# Side-chain swaps in a nanobody designed against a Mucilaginibacter monooxygenase

The target is an antibiotic biosynthesis monooxygenase from Mucilaginibacter, possibly a single domain of the protein. The binder is a 112-residue nanobody (VHH).

Target sequence: MSISVVASLECRRDAGNVLSAELRKLVIASQKEDGCINCQVYQSQDQPSHFFIEEEWADDAMLKKHRQTRHYKYFTHILPALLNHPADVKVHKRLN

Starting nanobody: EVQLVESGGGLVQAGGSLRLSCVASGITSDDYFLAWYRQPPGNERDWVATIDDVGTLYADSVKGRFTVSRDNAKNTLYLQMNSLEPEDTATYYCWDELNNIWGQGTLVTVSS

Predicted starting complex, target first:
């Protein structure tokens, strides 16, 4: 069964443009990976500092491989400097 | 199974130094995403420093004064804090991003 990953991010004041640009880079690179079923990023219309990542990976092995890529490691390296607090990341199994 | 234990906190005068340690258990040699955060009294946790496969990164407020390092043989993360200021007073936590696990924290108090 596929694995869903949902992440909630709250950027620091004045970091929204940088985070948006880095999220777009992450999505483009992630969508090229084997096992990526879906990868989308969103910015809240009501709270522009809030961002949401939605991913679906074919299985746990593909998610693990994703987390070893250079684009994933680079993104997670820079992310703390952009956030008010640690990202809220949750992994789910799809039930249907 | 990952557990993180911070130590090395205490009371120090402004201008002084401390070295904090975070001992990790249940982490393999491939687990490299460890970071230091701090929580000043009455405030939220703020990022301090990261050490990972890419390198090191520091918050602007500590750059040049703090140094993060890791001893993989001991599964220990270090934070060397020099030129401490009263604004550095906080509970310092280590964080394992991969497992989303926090240590219990170690209190640093910097007096003027």
């Amino acid at each position: 069964m596929s694995i869903s990953v949902v992440a909630s991010l709250e950027c620091r004041r004045d970091a929204g443009n940088v985070l948006s640009a880095e999220l777009r880079k992450l999505v483009i690179a992630s969508q090229k990976e084997d096992g990526c079923i879906n990868c989308q990023v969103y910015q809240s219309q009501d709270q522009p500092s809030h961002f949401f990542i939605e991913e679906e990976w074919a299985d746990d092995a593909m998610l693990k491989k994703h987390r070893q890529t250079r684009h994933y490691k680079y993104f997670t390296h820079i992310l703390p400097a952009l956030l008010n607090h640690p990202a809220d990341v949750k992994v789910h199994k799809r039930l249907n | 199974e990952v557990q993180l234990v911070e130590s090395g906190g205490g009371l120090v005068q402004a201008g002084g130094s401390l070295r904090l340690s975070c001992v990790a258990s249940g982490i393999t040699s491939d687990d490299y995403f460890l970071a230091w955060y701090r929580q000043p009294p009455g405030n939220e946790r703020d990022w301090v420093a990261t050490i990972d496969d890419v390198g090191t990164l520091y918050a602007d407020s500590v750059k040049g004064r703090f140094t993060v390092s890791r001893d993989n043989a001991k599964n220990t993360l270090y934070l060397q804090m020099n030129s401490l200021e009263p604004e550095d007073t906080a509970t310092y936590y280590c964080w394992d991003e991969l497992n989303n696990i926090w240590g219990q924290g170690t209190l640093v108090t910097v007096s003027s």

The site comprises a helical surface (Q68, K73, Y74, T76, H77, I78, P80, A81), loop residues R12, N84, P86 and A87, and strand residues D88 and V89. Numbering is sequential along each chain and follows no antibody scheme. All structures and binding effects described here are computed, and none is measured.

Initially, nanobody CDR2 meets target K73 and H77, CDR1 and CDR3 reach T76, and binder Y37, W47, W95 and W102 cover target P80, A81 and P86. Each mutant is built from and compared with the parent sequence, meaning the best design so far. All swaps are in the binder.

## CDR1 and CDR2 at the helical surface

The first mutant swaps D to W at position 53, where the aspartate forms a salt bridge with target K73. After this swap, the binder is predicted to show a large loss in affinity relative to the parent sequence. No reliable bound arrangement emerges. Trading a charge pair for a bulky ring is the likely cause, and D53 stays.

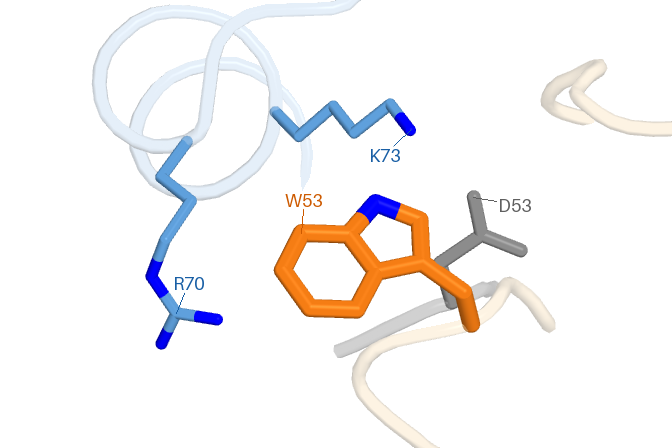
D to W at position 53, with the old side chain in gray, the new one in orange, and target R70 and K73 in blue. Only one of the repeated predictions is pictured each time, with dashes for its possible hydrogen bonds; a bond that most other predictions lack is treated as absent in the text.

D to N at position 52 alters a residue that lies against target H77 and hydrogen-bonds to it. Relative to the parent sequence, this mutant is expected to bind worse, and it is dropped. N52 keeps those contacts and bonds to the K73 backbone, while binder F33, E44 and L98 gain contacts with target Y72, H85 and R67. These additions do not explain the loss.

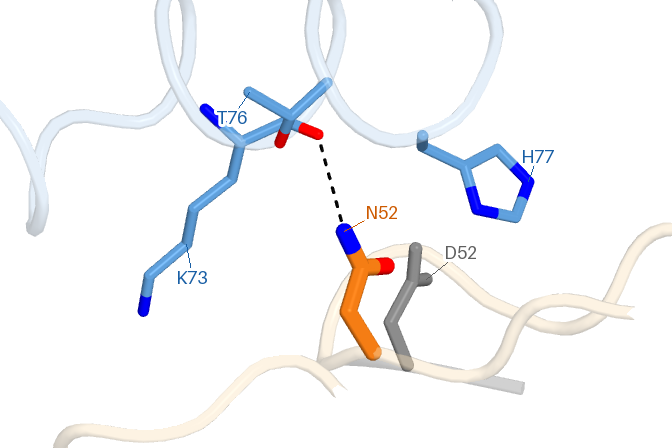
D to N at position 52, with target K73, T76 and H77.

The next mutant combines D to E at position 31, which has no stable target contact, with D to S at position 52, beside target H77. With both in place, the target is modelled as better engaged, and this becomes the parent sequence. The longer E31 reaches target Q68 and hydrogen-bonds to it, while S52 keeps the H77 bond with less bulk. Binder D46 gains a salt bridge to target R12, and binder F33 and L57 now touch H77 and I78. Neither swap can be credited alone.

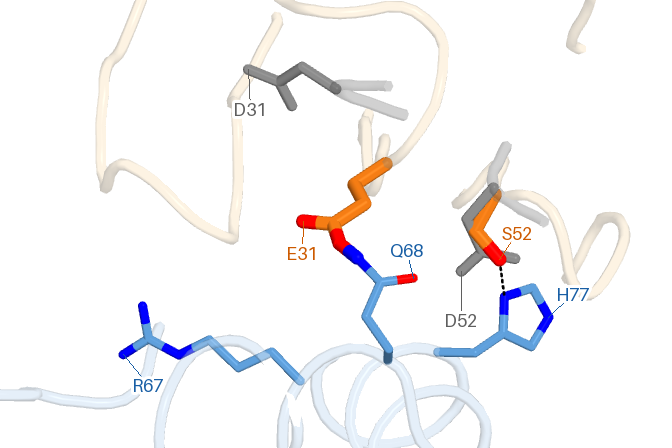
D to E at position 31 and D to S at position 52, with target R67, Q68 and H77.

V to N at position 54 replaces a side chain resting on target K73 and H77. A large drop in affinity from the parent sequence is predicted, so V54 stays. N54 contacts Y74 and H77, binder F33 loses H77, and binder N100 gains a bond to the target V89 backbone. A polar amide may suit the aliphatic stem of K73 less well than valine does.

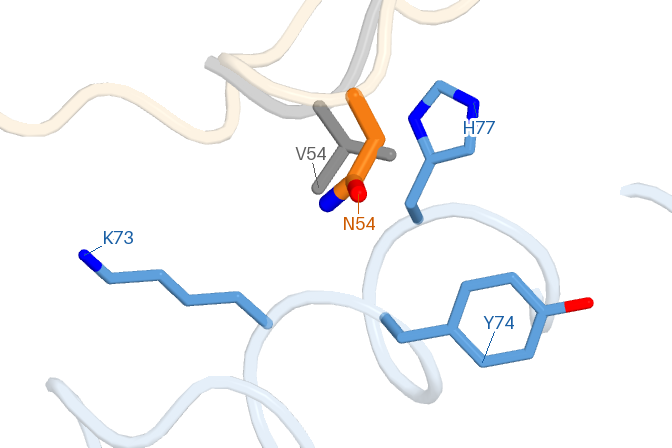
V to N at position 54, with target K73, Y74 and H77.

## CDR3 at the target strand

N to R at position 100 changes a residue with no persistent target contact. Relative to the parent sequence, the mutant is predicted to bind better, and R100 is carried forward. It hydrogen-bonds to the backbone of target A87 and lies against V89, although binder E97 loses T76 and P80, and binder L98 loses Y72. Arginine probably supplies both the reach and the hydrogen-bond donor that this backbone can use.

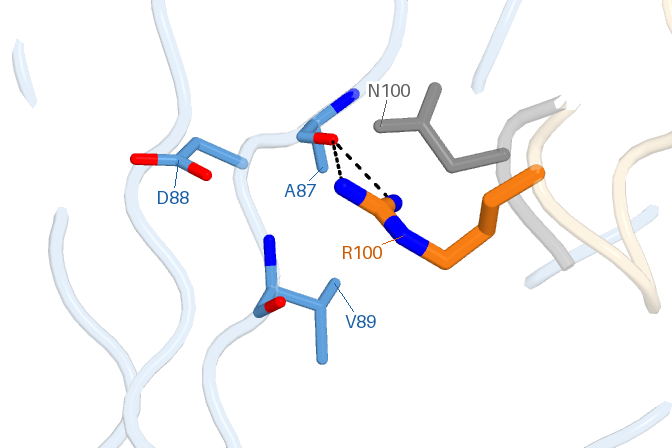
N to R at position 100, with target A87, D88 and V89.

E to A at position 31 is paired with R to L at position 100. The glutamate bonds to target Q68, and the arginine contacts A87 and V89. With these swaps in place, computed engagement is far worse than for the parent sequence, and neither is kept. A31 makes no stable contact, and L100 touches target R67 and V89 without bonding to A87. Binder W95 loses P86, while binder E97 and L98 pick up T76 and R67. The missing hydrogen bonds plausibly matter, but their effects cannot be separated.

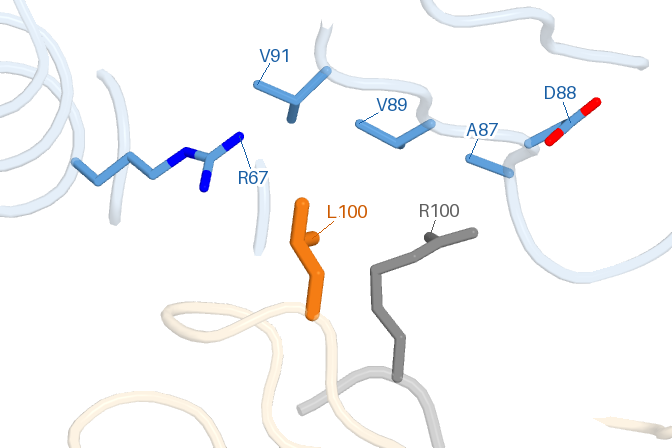
R to L at position 100, with target R67, A87, D88, V89 and V91.

## CDR2 around target H77

L to W at position 57 enlarges a residue that only grazes target H77, I78 and A81. After this swap, affinity is expected to fall far below that of the parent sequence, and L57 stays. The mutant cannot be placed on the target with confidence, which may mean there is too little room for an indole.

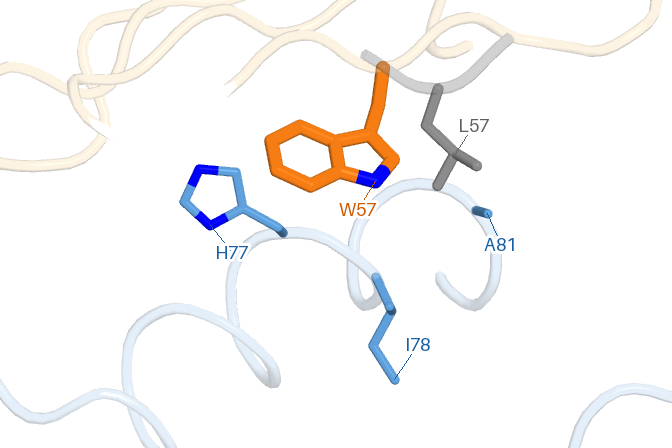
L to W at position 57, with target H77, I78 and A81.

Another mutant joins V to Y at position 54 with R to G at position 100. The valine touches target K73 and H77, and the arginine A87 and V89. Relative to the parent sequence, it is predicted to bind far worse and is discarded. Y54 bonds to the target R70 backbone and contacts K73, Y74 and H77, whereas G100 has no lasting partner. Binder L57 and E97 gain contacts, but the binder-to-target pairs E31–Q68, D53–K73 and W95–P86 disappear. The larger ring, the absent arginine or both may shift the nanobody.

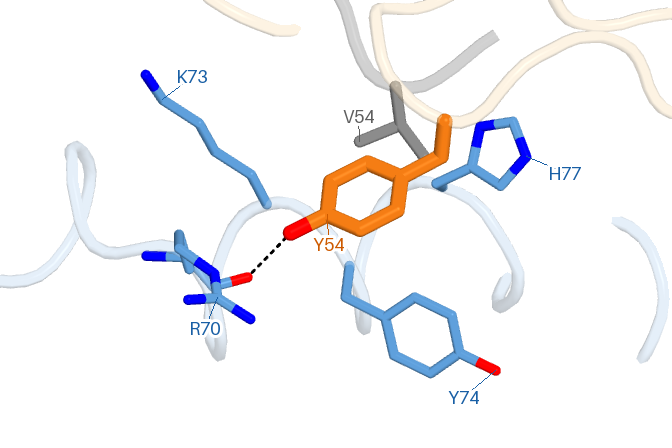
V to Y at position 54, with target R70, K73, Y74 and H77.

G to T at position 55 adds a side chain where glycine just brushes target H77. With threonine in place, the target is modelled as far less well engaged than by the parent sequence, which is retained. No well-defined complex results. A branched residue may crowd the interface or disfavor a loop conformation open to glycine.

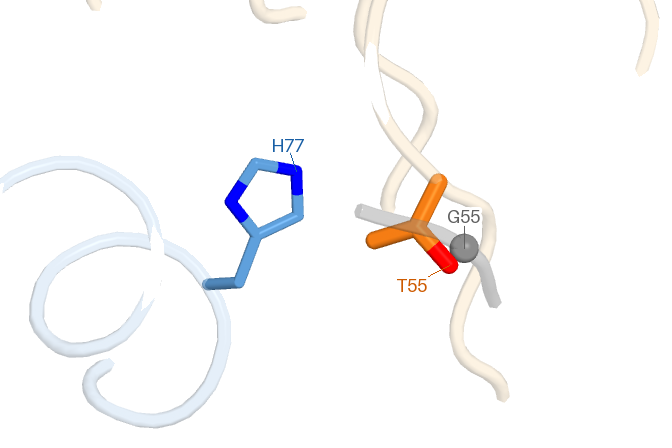
G to T at position 55, with target H77.

G to D at position 55 places a charge at the same marginal contact with target H77. After this swap, the binder shows a large predicted loss against the parent sequence, and G55 stays. Both D55 and binder L57 lie against H77, so the contacts do not account for the result. The cost of such different replacements suggests that the loop depends on glycine's flexibility or small size.

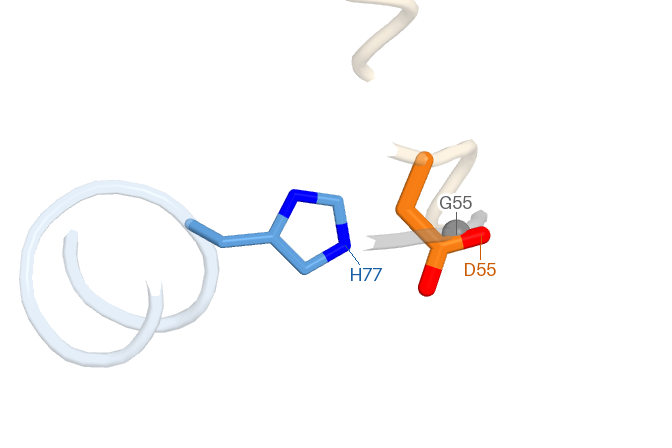
G to D at position 55, with target H77.

## The surface at target T76 and H77

F to N at position 33 replaces a ring that rests on target T76. Relative to the parent sequence, the mutant is expected to bind better, and it becomes the new parent. N33 hydrogen-bonds to both the backbone and the side chain of T76. A compact amide appears to satisfy polar groups that phenylalanine can only cover.

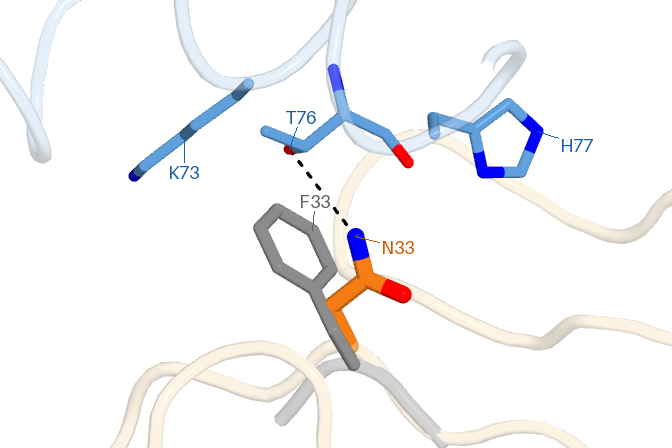
F to N at position 33, with target K73, T76 and H77.

N to R at position 33 and S to Q at position 52 together lengthen the residues bonded to target T76 and H77. With both in place, predicted engagement is far worse than for the parent sequence, and neither is adopted. R33 touches T76 and keeps only the backbone bond. Q52 bonds to the K73 backbone and contacts H77 without bonding to it. Although binder D53 and L57 add packing, the longer side chains probably fit the helix poorly, and either could be responsible.

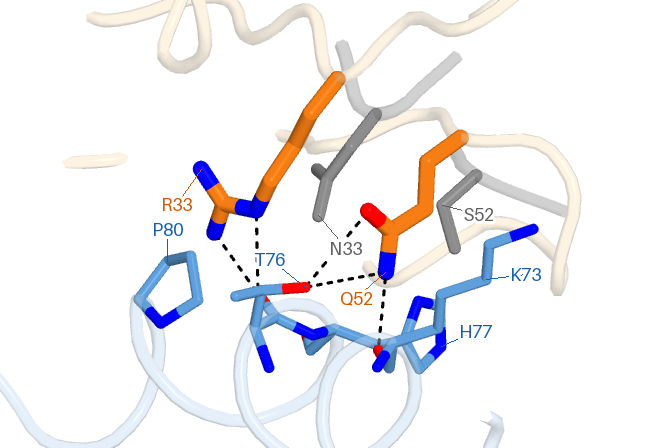
N to R at position 33 and S to Q at position 52, with target K73, T76, H77 and P80.

E to Q at position 97 neutralizes a residue in glancing contact with target T76. After this swap, computed affinity is about level with that of the parent sequence, which keeps E97. Q97 has no consistent target contact, suggesting that the charge here contributes little.

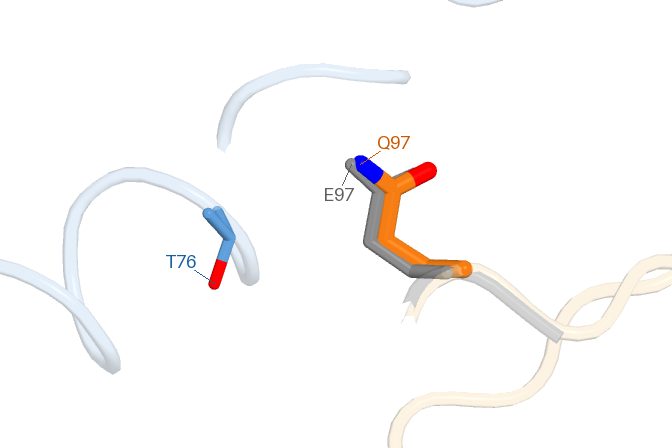
E to Q at position 97, with target T76.

S to Y at position 52 puts an aromatic ring where serine hydrogen-bonds to target H77. Relative to the parent sequence, this mutant is predicted to bind far worse and is set aside. It adopts no dependable binding mode. Tyrosine keeps a hydroxyl, but its ring is probably too large for the space beside the helix.

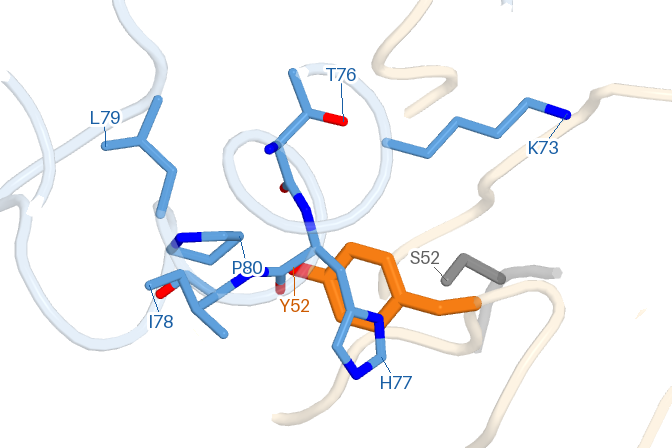
S to Y at position 52, laid onto the pose of the parent sequence, with target K73, T76, H77, I78, L79 and P80.

## The target's P86 loop and neighboring helix

W to V at position 95 shrinks a side chain lying against target P86. With valine in place, modelled engagement is far weaker than for the parent sequence, so W95 stays. V95 makes no stable contact, and the salt bridge from binder D46 to target R12 is lost. New contacts from binder R45, L57 and L98 do not compensate. The broad indole face likely covers the proline ring in a way that valine cannot.

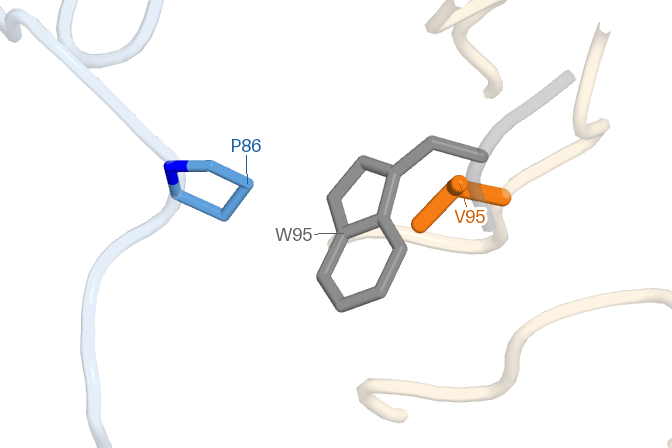
W to V at position 95, with target P86.

S to R at position 52 exchanges the serine bonded to target H77 for a long cation. After this swap, the binder is expected to lose much affinity relative to the parent sequence, which is unchanged. Its placement on the target is uncertain. Excess bulk is a plausible cause, perhaps compounded by repulsion from target K73.

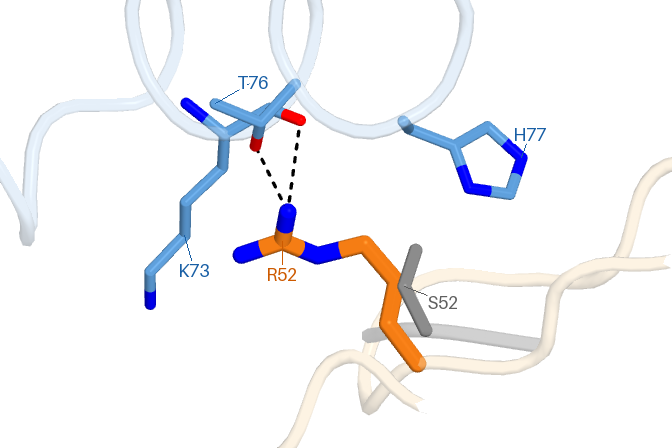
S to R at position 52, with target K73, T76 and H77.

S to N at position 52 offers target H77 an amide in place of the hydroxyl. Relative to the parent sequence, the mutant is predicted to bind worse, and S52 stays. N52 touches and bonds to H77 and also bonds to the K73 backbone, but binder N33 loses its bond to the T76 backbone. Asparagine also trails aspartate here in the starting design, so its extra backbone bond may come at a cost to the overall fit.

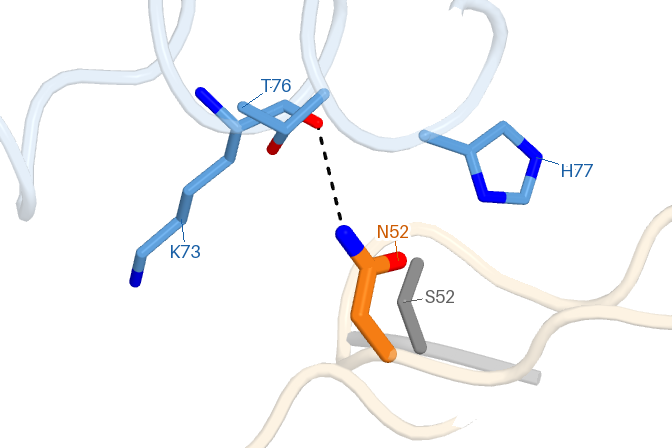
S to N at position 52, with target K73, T76 and H77.

R to K at position 100 conserves the charge of the residue contacting target A87 and V89. With lysine in place, the target is computed to be less well engaged than by the parent sequence, and R100 stays. K100 still touches V89 but lacks the A87 backbone bond, which suggests that the guanidinium group matters beyond its charge.

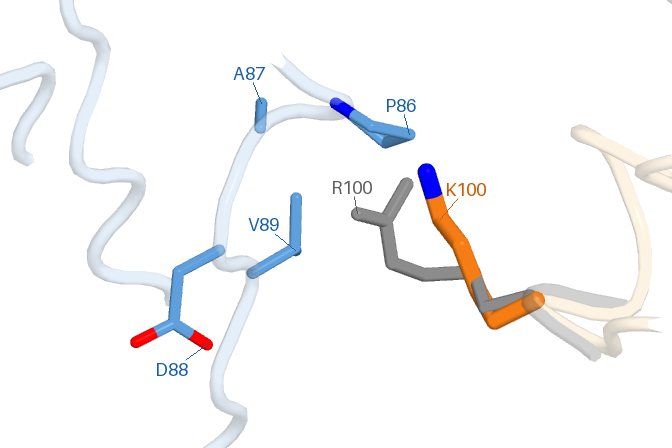
R to K at position 100, with target P86, A87, D88 and V89.

## The complete interface

The best design carries D to E at position 31, F to N at position 33, D to S at position 52 and N to R at position 100. It is predicted to bind far better than the starting nanobody, with a confidently modelled interface. In this complex, binder E31 forms a salt bridge with target K73 in place of its earlier bond to Q68.

Final nanobody: EVQLVESGGGLVQAGGSLRLSCVASGITSDEYNLAWYRQPPGNERDWVATISDVGTLYADSVKGRFTVSRDNAKNTLYLQMNSLEPEDTATYYCWDELNRIWGQGTLVTVSS

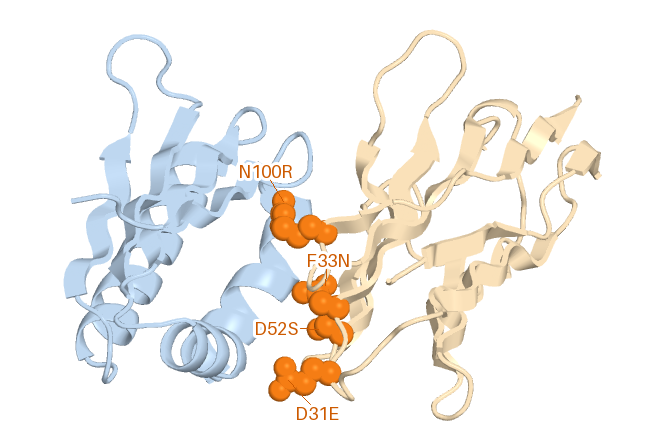
The final complex, with the target in pale blue, the binder in pale orange and side chains that differ from the start as orange spheres.

Along the target helix, the predictions favor compact polar side chains on the binder: asparagine at position 33 for T76 and serine at position 52 for H77. They also favor D53 opposite target K73, with the small hydrophobic V54 alongside and G55 and L57 preserved. Binder E31 adds another acid near K73, although its own benefit is never isolated.

Beyond the helix, the favored design covers target P86 with aromatic W95 and uses R100 to reach the A87 backbone and V89. Its untested framework contacts place Y37 and W102 on P86, W47 on P80 and A81, and D46 opposite R12. The predictions disfavor added bulk in CDR2, a polar amide at position 54, a small residue at position 95 and loss of the arginine at position 100. Extra contacts alone are a poor guide, since several mutants gain them while losing predicted affinity.